# A helical minibinder on a bacterial methyltransferase domain

The starting design is a 63-residue minibinder that lays two helices against its target, a bacterial methyltransferase domain-containing protein.

Target sequence: MNFLREFLRYPTKTGAIMPSSRALAKLIIDTANLSNKKCVVELGSGDGIFTEEIEKHINANCEFFSLEINDKFVDETKRRCPDVTVYHDSAKNIKKYLLQYNREYCDCIISSLPWVAFDKNSQKDLLGVVCDSLEDGGIFLTFAYIHGVFLPSGINFRHLLKDFFKDVEKTEIIWVNMPPAFVYLCRK

Starting design: NLEEATRKKNAAQEHFKRALEEAARAGKNASPELREEVRRAHEDYKRAYYAWLKEFRKELRRQ

This is the structural model for those sequences.
Amino acid sequence: MNFLREFLRYPTKTGAIMPSSRALAKLIIDTANLSNKKCVVELGSGDGIFTEEIEKHINANCEFFSLEINDKFVDETKRRCPDVTVYHDSAKNIKKYLLQYNREYCDCIISSLPWVAFDKNSQKDLLGVVCDSLEDGGIFLTFAYIHGVFLPSGINFRHLLKDFFKDVEKTEIIWVNMPPAFVYLCRK
Amino acid sequence: NLEEATRKKNAAQEHFKRALEEAARAGKNASPELREEVRRAHEDYKRAYYAWLKEFRKELRRQ
Repeated sequence: MNFLREFLRYPTKTGAIMPSSRALAKLIIDTANLSNKKCVVELGSGDGIFTEEIEKHINANCEFFSLEINDKFVDETKRRCPDVTVYHDSAKNIKKYLLQYNREYCDCIISSLPWVAFDKNSQKDLLGVVCDSLEDGGIFLTFAYIHGVFLPSGINFRHLLKDFFKDVEKTEIIWVNMPPAFVYLCRK
Repeated sequence: NLEEATRKKNAAQEHFKRALEEAARAGKNASPELREEVRRAHEDYKRAYYAWLKEFRKELRRQ
């Protein structure tokens, strides 16, 4: 609702539709409230659109890094965001990189990983690392496609989120994202 | 059935996408008629998507 209403008031000046990944990035940024975070970790940078939006909204003193396993996406993200640290490594290795900043925990993790494509054990193992890497009261955000919620892996993922986190919320649906999506907001 | 719901969903999605693109090109100059087309296309897509989702869930249960 908010994104369509905003779009209709102020369509893009370039005459191009806002890319669906930027609409979803805006929802994540609005939900996370990044201006007060001290340490943000991104899991999966993809083409760097979320990475760019995170960089724009964090405090100058905030430590921020991204983990991306695909070398072409690492290259693409570094081209888009030359000042962002992107590690070519598995999302499982969050703690390794936190230690390089002399930190045991971060206060915000943002994921664009395809969780419904992972098997049950991989979902559990990675969510365990995510939860262990967050400080108390820290937040985890990840998007979900509506139809994915009803796949067996999507159902399992939602159950695991509720097992690992004290609070799990869903945002409104971004219908200008195709397929339509929402964000899980999880609090430790 | 799922095949028919898929066709209707895809057609509604395409119409919504085209209406959004036209509105984006018009910017501040988007007419009231175009803005109303976007709203209607949005609602039609939502309806078609939920109808498709119902059939999609039925198909998942049959496997």

The binder's first helix meets the target's Phe7 and loop residues including Ile17, Val176 and Met178. The second runs from the target's Leu4 and Leu8, past Trp175, to a patch formed by Ile146, His147, Phe150 and Leu151. Every structure here, like every gain, loss or tie in binding, is a computed estimate rather than a measurement.

## The connecting loop and the target's N-terminal helix

The first design carries Ala30→Met in the loop between the binder's helices, where alanine makes no lasting contact. It is predicted to bind more tightly. Methionine reaches the target's Leu8 and Pro11, while the binder's Ala23 and Arg35 settle against the target's Phe7 and Leu8, respectively. A long, flexible nonpolar side chain probably covers surface that alanine cannot reach. This becomes the working design, the best so far and the basis for further edits.

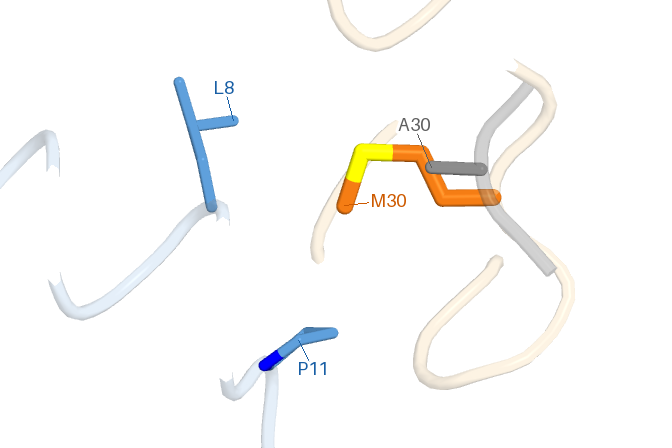
Ala30→Met beside the target's Leu8 and Pro11, with the old side chain gray, the new one orange and target residues blue. In every panel, a dashed line is a polar contact in that particular model; the text goes by what most predictions agree on, which may be fewer bonds.

The next design combines Ala23→Met, Arg35→His, Lys46→Ile and Leu53→His. On the target, Ala23 touches Phe7, Arg35 hydrogen-bonds to the Leu8 backbone, Lys46 lies against Trp175, and Leu53 meets His147 and Phe150. Predicted binding is far weaker. No reliable placement emerges, so the loss cannot be traced to any one edit.

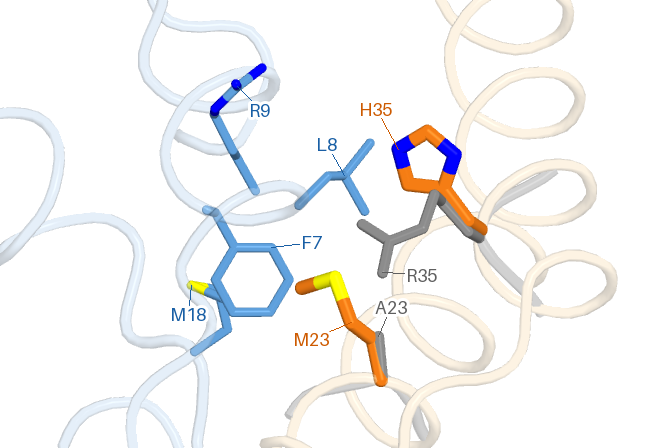
Arg35→His and Ala23→Met, overlaid on the earlier pose near the target's Phe7, Leu8, Arg9 and Met18.

## The loop around the target's Trp175

Phe16→Trp, Lys17→Arg, Ala19→Val and His42→Val arrive together. Phe16 contacts the target's Leu4, Trp175, Val176 and Met178; Lys17 touches Met178, Ala19 has no steady partner, and His42 meets Leu4 and Trp175. This design is predicted to bind far more tightly.

Trp16 now hydrogen-bonds to the backbone of the target's Trp175 and rests on Met178, which the binder's Arg17 and, newly, Tyr45 also touch. Val19 makes no steady contact, and Val42 only grazes the target's Trp175. The binder's Ala23 loses its contact, Arg35 loses its hydrogen bond, and Met30 loosens from the target's Leu8. Tryptophan's ring NH, a donor that phenylalanine lacks, plausibly contributes, although this comparison cannot divide the credit. All four edits join Met30 in the working design.

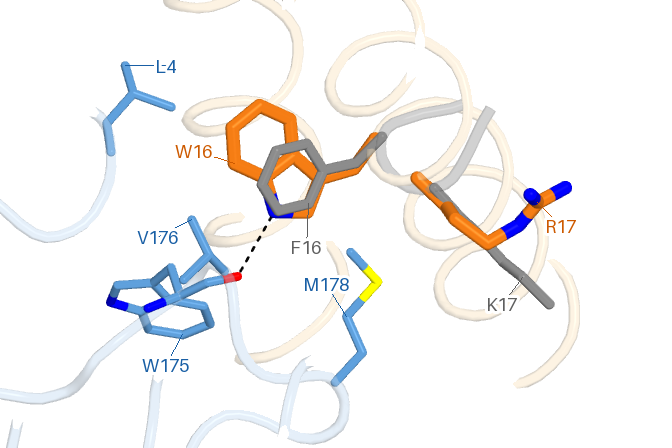
Phe16→Trp and Lys17→Arg with the target's Leu4, Trp175, Val176 and Met178.

## The second helix along His147 and Trp175 of the target

Phe56→Leu replaces a ring that lies against the target's His147. The design is predicted to bind more weakly. Leu56 finds no steady partner, and the binder's Tyr49 loses its hydrogen bond to the His147 backbone. Leucine may lack the reach and flat face needed to hold this part of the helix in place, and Phe56 stays.

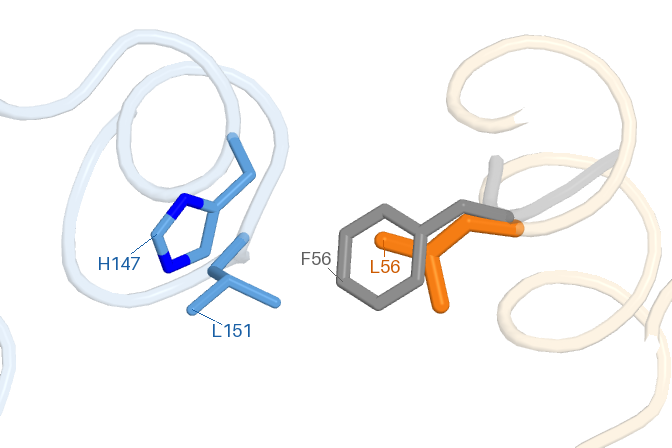
Phe56→Leu beside the target's His147 and Leu151.

One helical turn away, Leu53→Phe alters a residue in contact with the target's His147 and Phe150. Here the prediction is for much weaker binding. The binder has no dependable pose, leaving the cause uncertain, but a rigid ring may not fit the space that leucine fills.

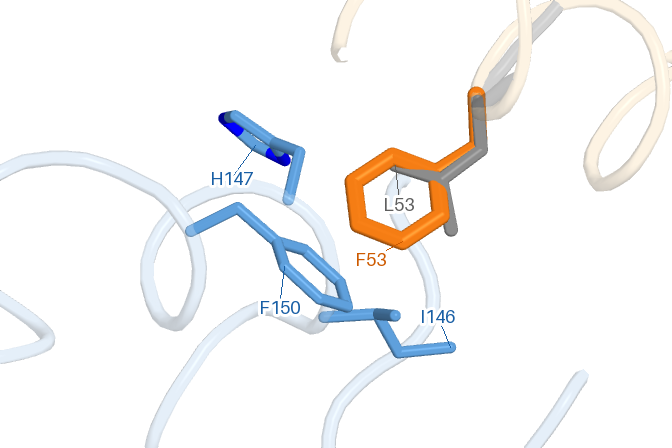
Leu53→Phe, overlaid on the earlier pose near the target's Ile146, His147 and Phe150.

Lys46→Arg keeps the positive charge on a side chain that runs along the target's Trp175. It is predicted to bind far more weakly. Arginine still touches Trp175, but the binder sits differently. The contacts do not explain the size of the loss, a reminder that similar charge does not make residues interchangeable.

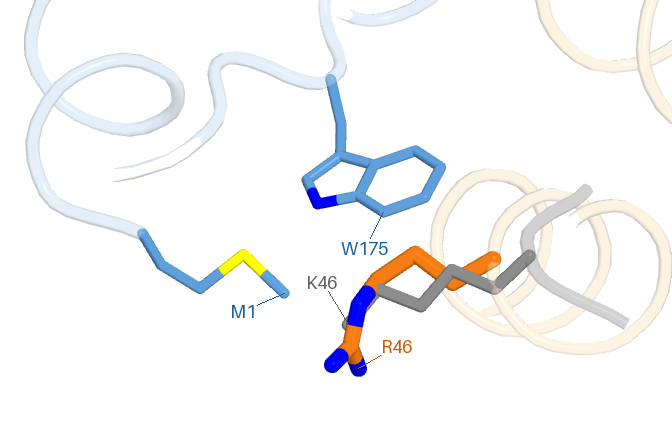
Lys46→Arg with the target's Met1 and Trp175.

## Both helices across the central loops

Another design makes Gln13→Lys, Trp16→Phe, Arg17→Lys and Val42→Ser. The original residues at 13, 16 and 17 gather around the target's Met178, with Trp16 also bonded to the backbone of Trp175, which Val42 brushes. Much weaker binding is predicted, and no convincing pose is found. Removing the tryptophan's donor is one possible cause, entangled here with the other edits.

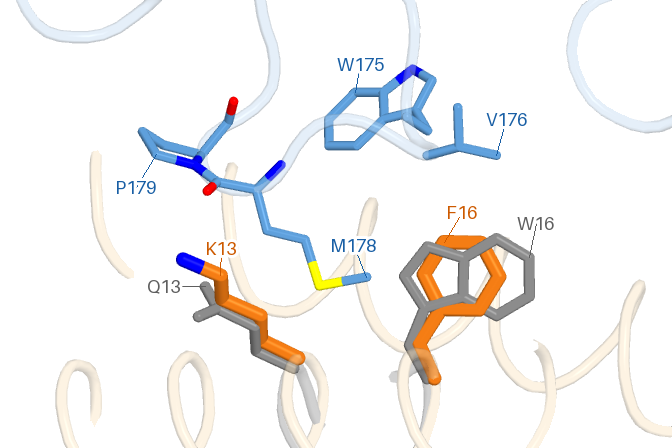
Trp16→Phe and Gln13→Lys, overlaid on the earlier pose near the target's Trp175, Val176, Met178 and Pro179.

Leu20→Ile, Ala24→Leu, Tyr49→Arg and Tyr50→Glu span both helices. Leu20 contacts the target's Phe7 and Val176, and Ala24 skims Leu8 and Ile17. Both tyrosines touch the target's Trp175, while Tyr49 also meets Ile146 and Pro180 and bonds to the His147 backbone. The combination is predicted to bind far more weakly. Its placement is uncertain, though exchanging aromatic rings for charges on a largely nonpolar surface is a plausible cost.

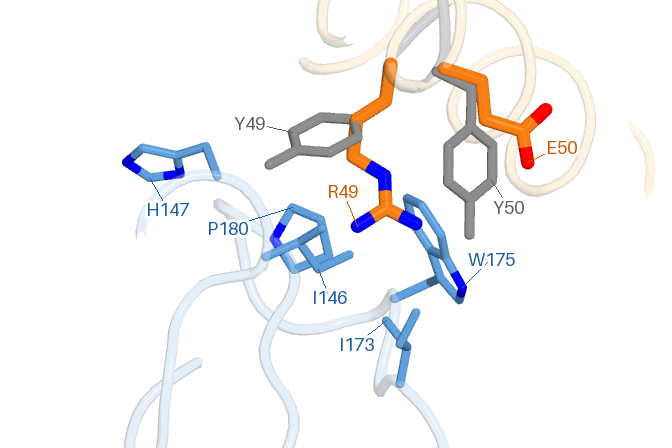
Tyr49→Arg and Tyr50→Glu, overlaid on the earlier pose near the target's Ile146, His147, Ile173, Trp175 and Pro180.

The following design brings Glu21→Phe, Ala24→Trp, Tyr49→Gln and Leu53→Ile. Glu21 rests against the target's Ile17, which Ala24 grazes; Tyr49 bridges the target's Trp175 and His147, and Leu53 adjoins His147 and Phe150. Binding is expected to be far weaker, with no trustworthy pose. Glutamine can hydrogen-bond but lacks tyrosine's broad ring, and the new bulk on the first helix may also interfere.

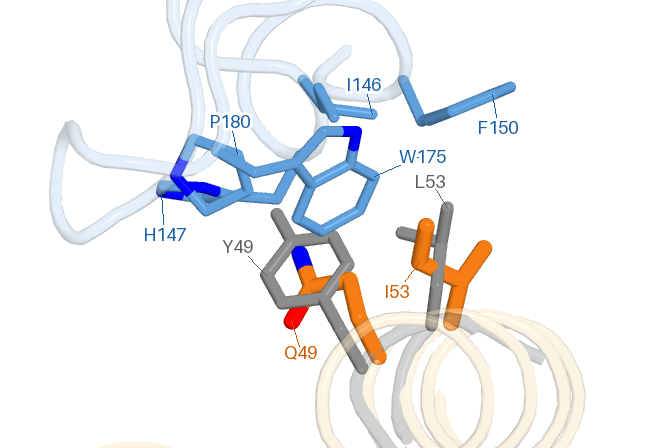
Tyr49→Gln and Leu53→Ile, overlaid on the earlier pose near the target's Ile146, His147, Phe150, Trp175 and Pro180.

Leu20→Phe, made alone, enlarges the side chain that touches the target's Phe7 and Val176. This design is predicted to bind much more weakly. Phe20 keeps Val176 but loses Phe7, and the binder's Tyr45 parts from the target's Met178 and Pro180. The position seems to select for leucine's shape, with a mismatch felt even on the other helix.

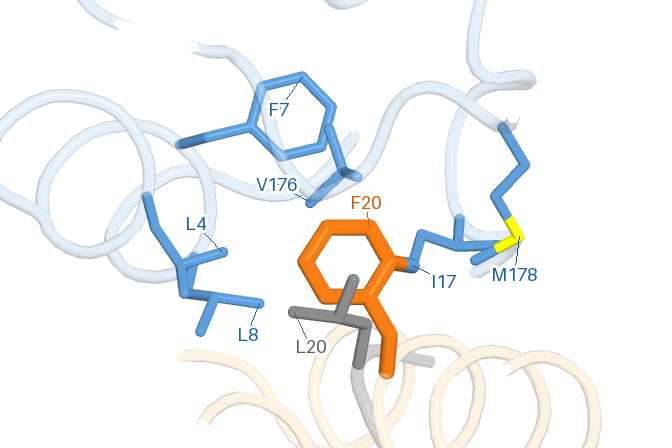
Leu20→Phe among the target's Leu4, Phe7, Leu8, Ile17, Val176 and Met178.

## The rim of the interface

Arg17→Leu, Met30→Trp, Lys46→Trp and Leu53→Ser change residues that respectively touch the target's Met178, Leu8 (lightly), Trp175, and the His147–Phe150 pair. Predicted binding falls steeply, and the binder cannot be placed with assurance. Serine would supply little of leucine's nonpolar surface, but its effect is not separated from the rest.

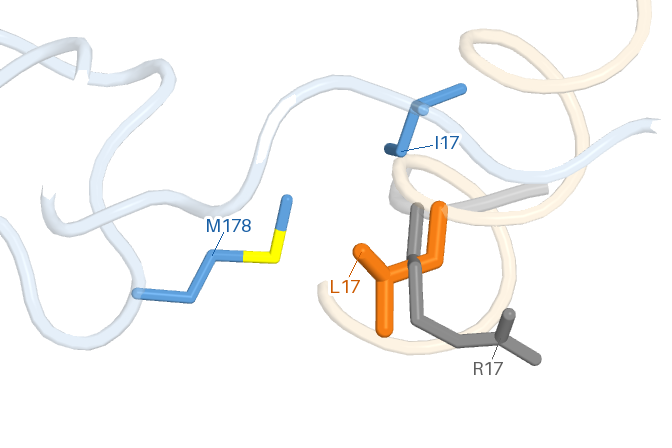
Arg17→Leu, overlaid on the earlier pose near the target's Ile17 and Met178.

A further design combines Glu21→Asp, Tyr45→Lys, Leu53→Arg and Phe56→Tyr. Glu21 meets the target's Ile17, and Tyr45 spreads over Trp175, Met178 and Pro180. Leu53 and Phe56 share the target's His147, with Leu53 also reaching Phe150. The design is predicted to bind far more weakly and lacks a credible pose. Placing charges at positions 45 and 53 may be costly, since burial would strip them of water.

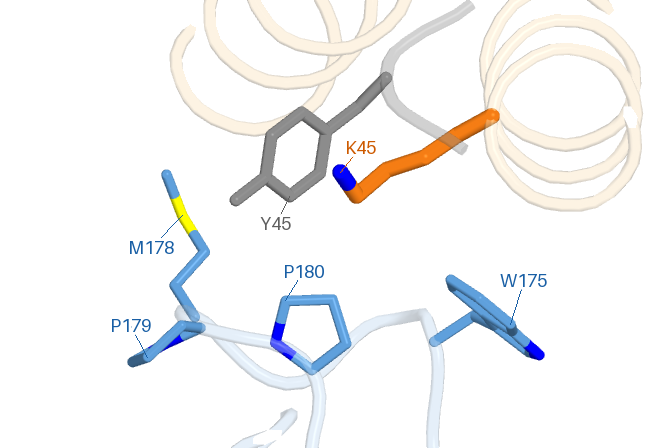
Tyr45→Lys with the target's Trp175, Met178, Pro179 and Pro180.

With Leu20→Ile, Glu21→Leu, Ala24→Tyr and Phe56→Thr, the edits fall on residues facing the target's Phe7 and Val176, Ile17, Leu8 and Ile17, and His147, respectively. The estimate is for far weaker binding, without a reliable pose. Shortening residue 56 echoes the leucine edit there, while tyrosine at 24 may crowd the target; neither explanation is isolated.

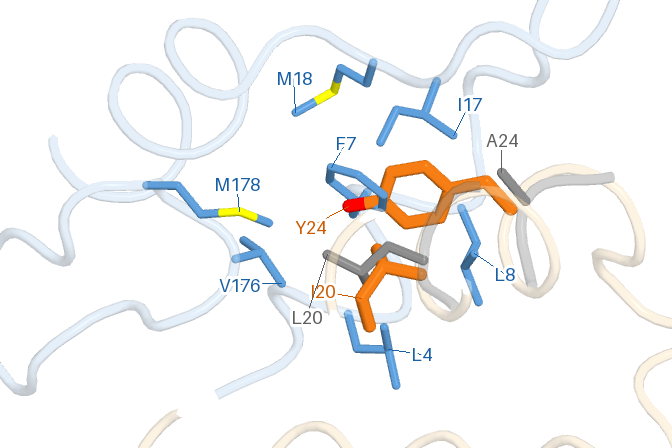
Ala24→Tyr and Leu20→Ile, overlaid on the earlier pose near the target's Leu4, Phe7, Leu8, Ile17, Met18, Val176 and Met178.

Leu20→Ile also appears alongside Val42→Arg, Tyr50→Glu and Arg57→Gln. Leu20 meets the target's Phe7 and Val176, Val42 brushes Trp175, Tyr50 lies against that same ring, and Arg57 touches Phe150. This set is predicted to bind much more weakly.

The binder moves: Ile20 retains the target's Val176 but not Phe7, Arg42 and Glu50 only skim Trp175, and Gln57 keeps Phe150. The binder's Tyr49 also loses its backbone hydrogen bond. Poorer packing at several sites probably adds up.

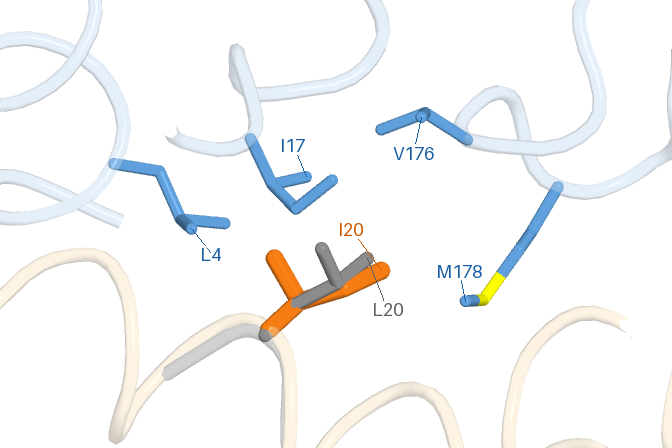
Leu20→Ile near the target's Leu4, Ile17, Val176 and Met178, with the old binder overlaid on the new pose.

Near the end of the second helix, Leu60→Val shortens a side chain touching the target's Phe150 and Leu151. Predicted binding is essentially unchanged. Valine makes only glancing contact with those residues and Pro152, suggesting that close packing matters little at this edge. The working design keeps Leu60.

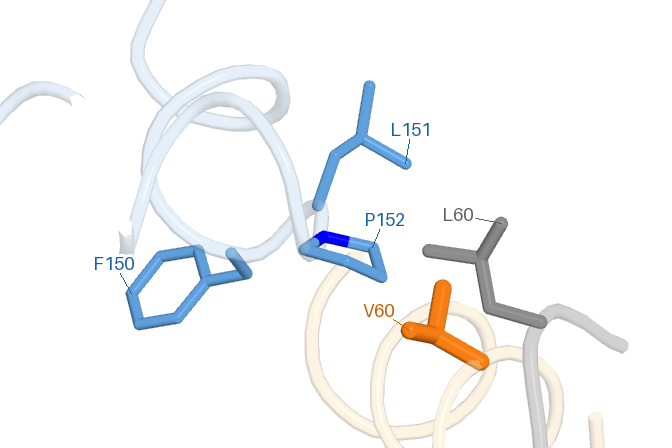
Leu60→Val beside the target's Phe150, Leu151 and Pro152.

## The first helix against the target's Met178

Trp16→Phe, now on its own, replaces the residue that rests on the target's Met178 and bonds to the Trp175 backbone. The design is predicted to bind far more weakly, and no secure pose is found. This isolates the importance of Trp16 in the working design, probably through its donor and larger ring. Because the starting design docks with Phe16, the dependence may reflect the edits that accompanied tryptophan.

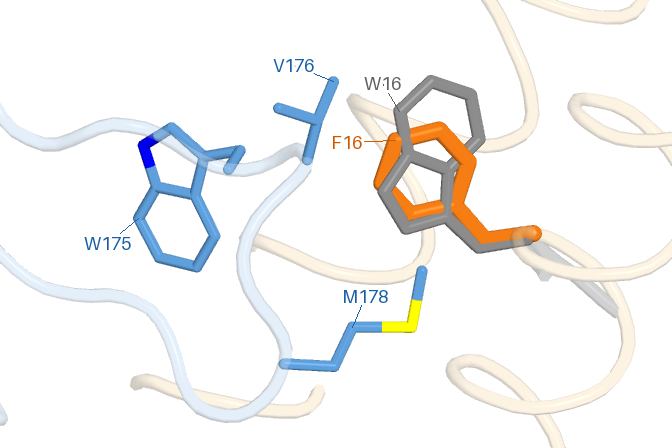
Trp16→Phe, overlaid on the earlier pose near the target's Trp175, Val176 and Met178.

Arg17→Phe changes the neighboring residue, which also touches the target's Met178. Binding is predicted to be much weaker. Phe17 reaches both Val176 and Met178 of the target, but the binder is displaced. Its Trp16 now leans on the target's Trp175, losing the hydrogen bond and the Met178 contact, and its Leu20 leaves Val176. The new ring appears to gain contact at its neighbors' expense, so Arg17 stays.

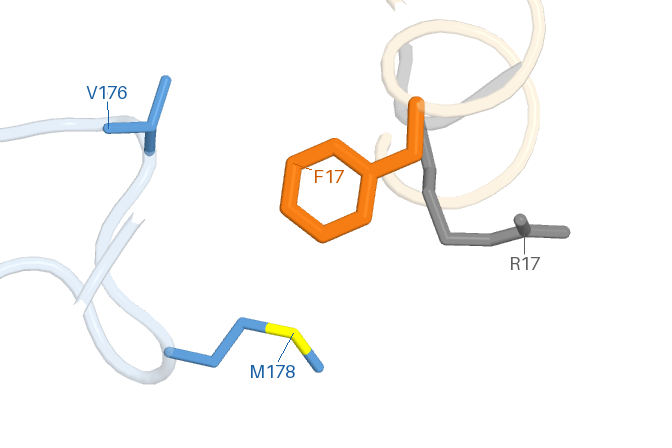
Arg17→Phe near the target's Val176 and Met178, with the old binder overlaid on the new pose.

## The whole interface

The best design overall carries Phe16→Trp, Lys17→Arg, Ala19→Val, Ala30→Met and His42→Val. It is predicted to bind far more tightly than the starting design, with a confidently modelled interface.

Final design: NLEEATRKKNAAQEHWRRVLEEAARAGKNMSPELREEVRRAVEDYKRAYYAWLKEFRKELRRQ

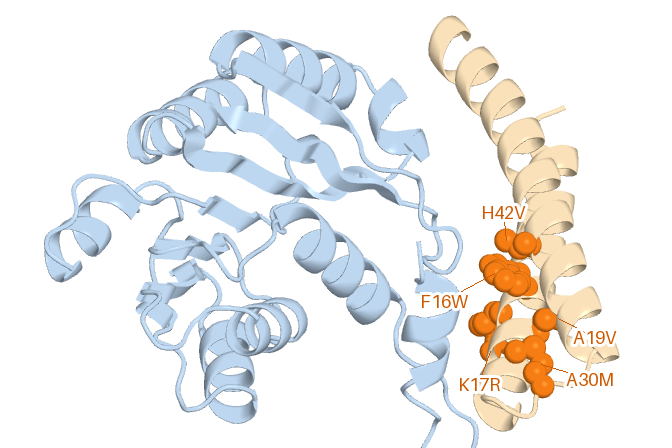
The final complex, with the target pale blue, the binder pale orange and side chains that differ from the start as orange spheres.

On the binder's first helix, the predictions favor tryptophan at 16, donating a hydrogen bond to the target's Trp175 backbone. Beside it they favor a flexible arginine at 17 against the target's Met178, and leucine at 20 spanning Phe7 and Val176.

On the second helix, they favor lysine at 46 along the target's Trp175, with leucine at 53 and phenylalanine at 56 against His147. Tyrosines at 45, 49 and 50 also line the target's Trp175, and Tyr49 bonds to the His147 backbone, though these rings are tested only in combined edits. Position 60 tolerates valine, and methionine at 30 helps in the starting design but later makes little contact.

The predictions argue against phenylalanine at 17, 20 or 53, arginine at 46, and smaller rings or side chains at 16 and 56. Less certainly, they discourage bulk at 24 and charges in place of the tyrosines. On this largely nonpolar surface, they favor side chains that fit closely while preserving the hydrogen bonds to the target's backbone.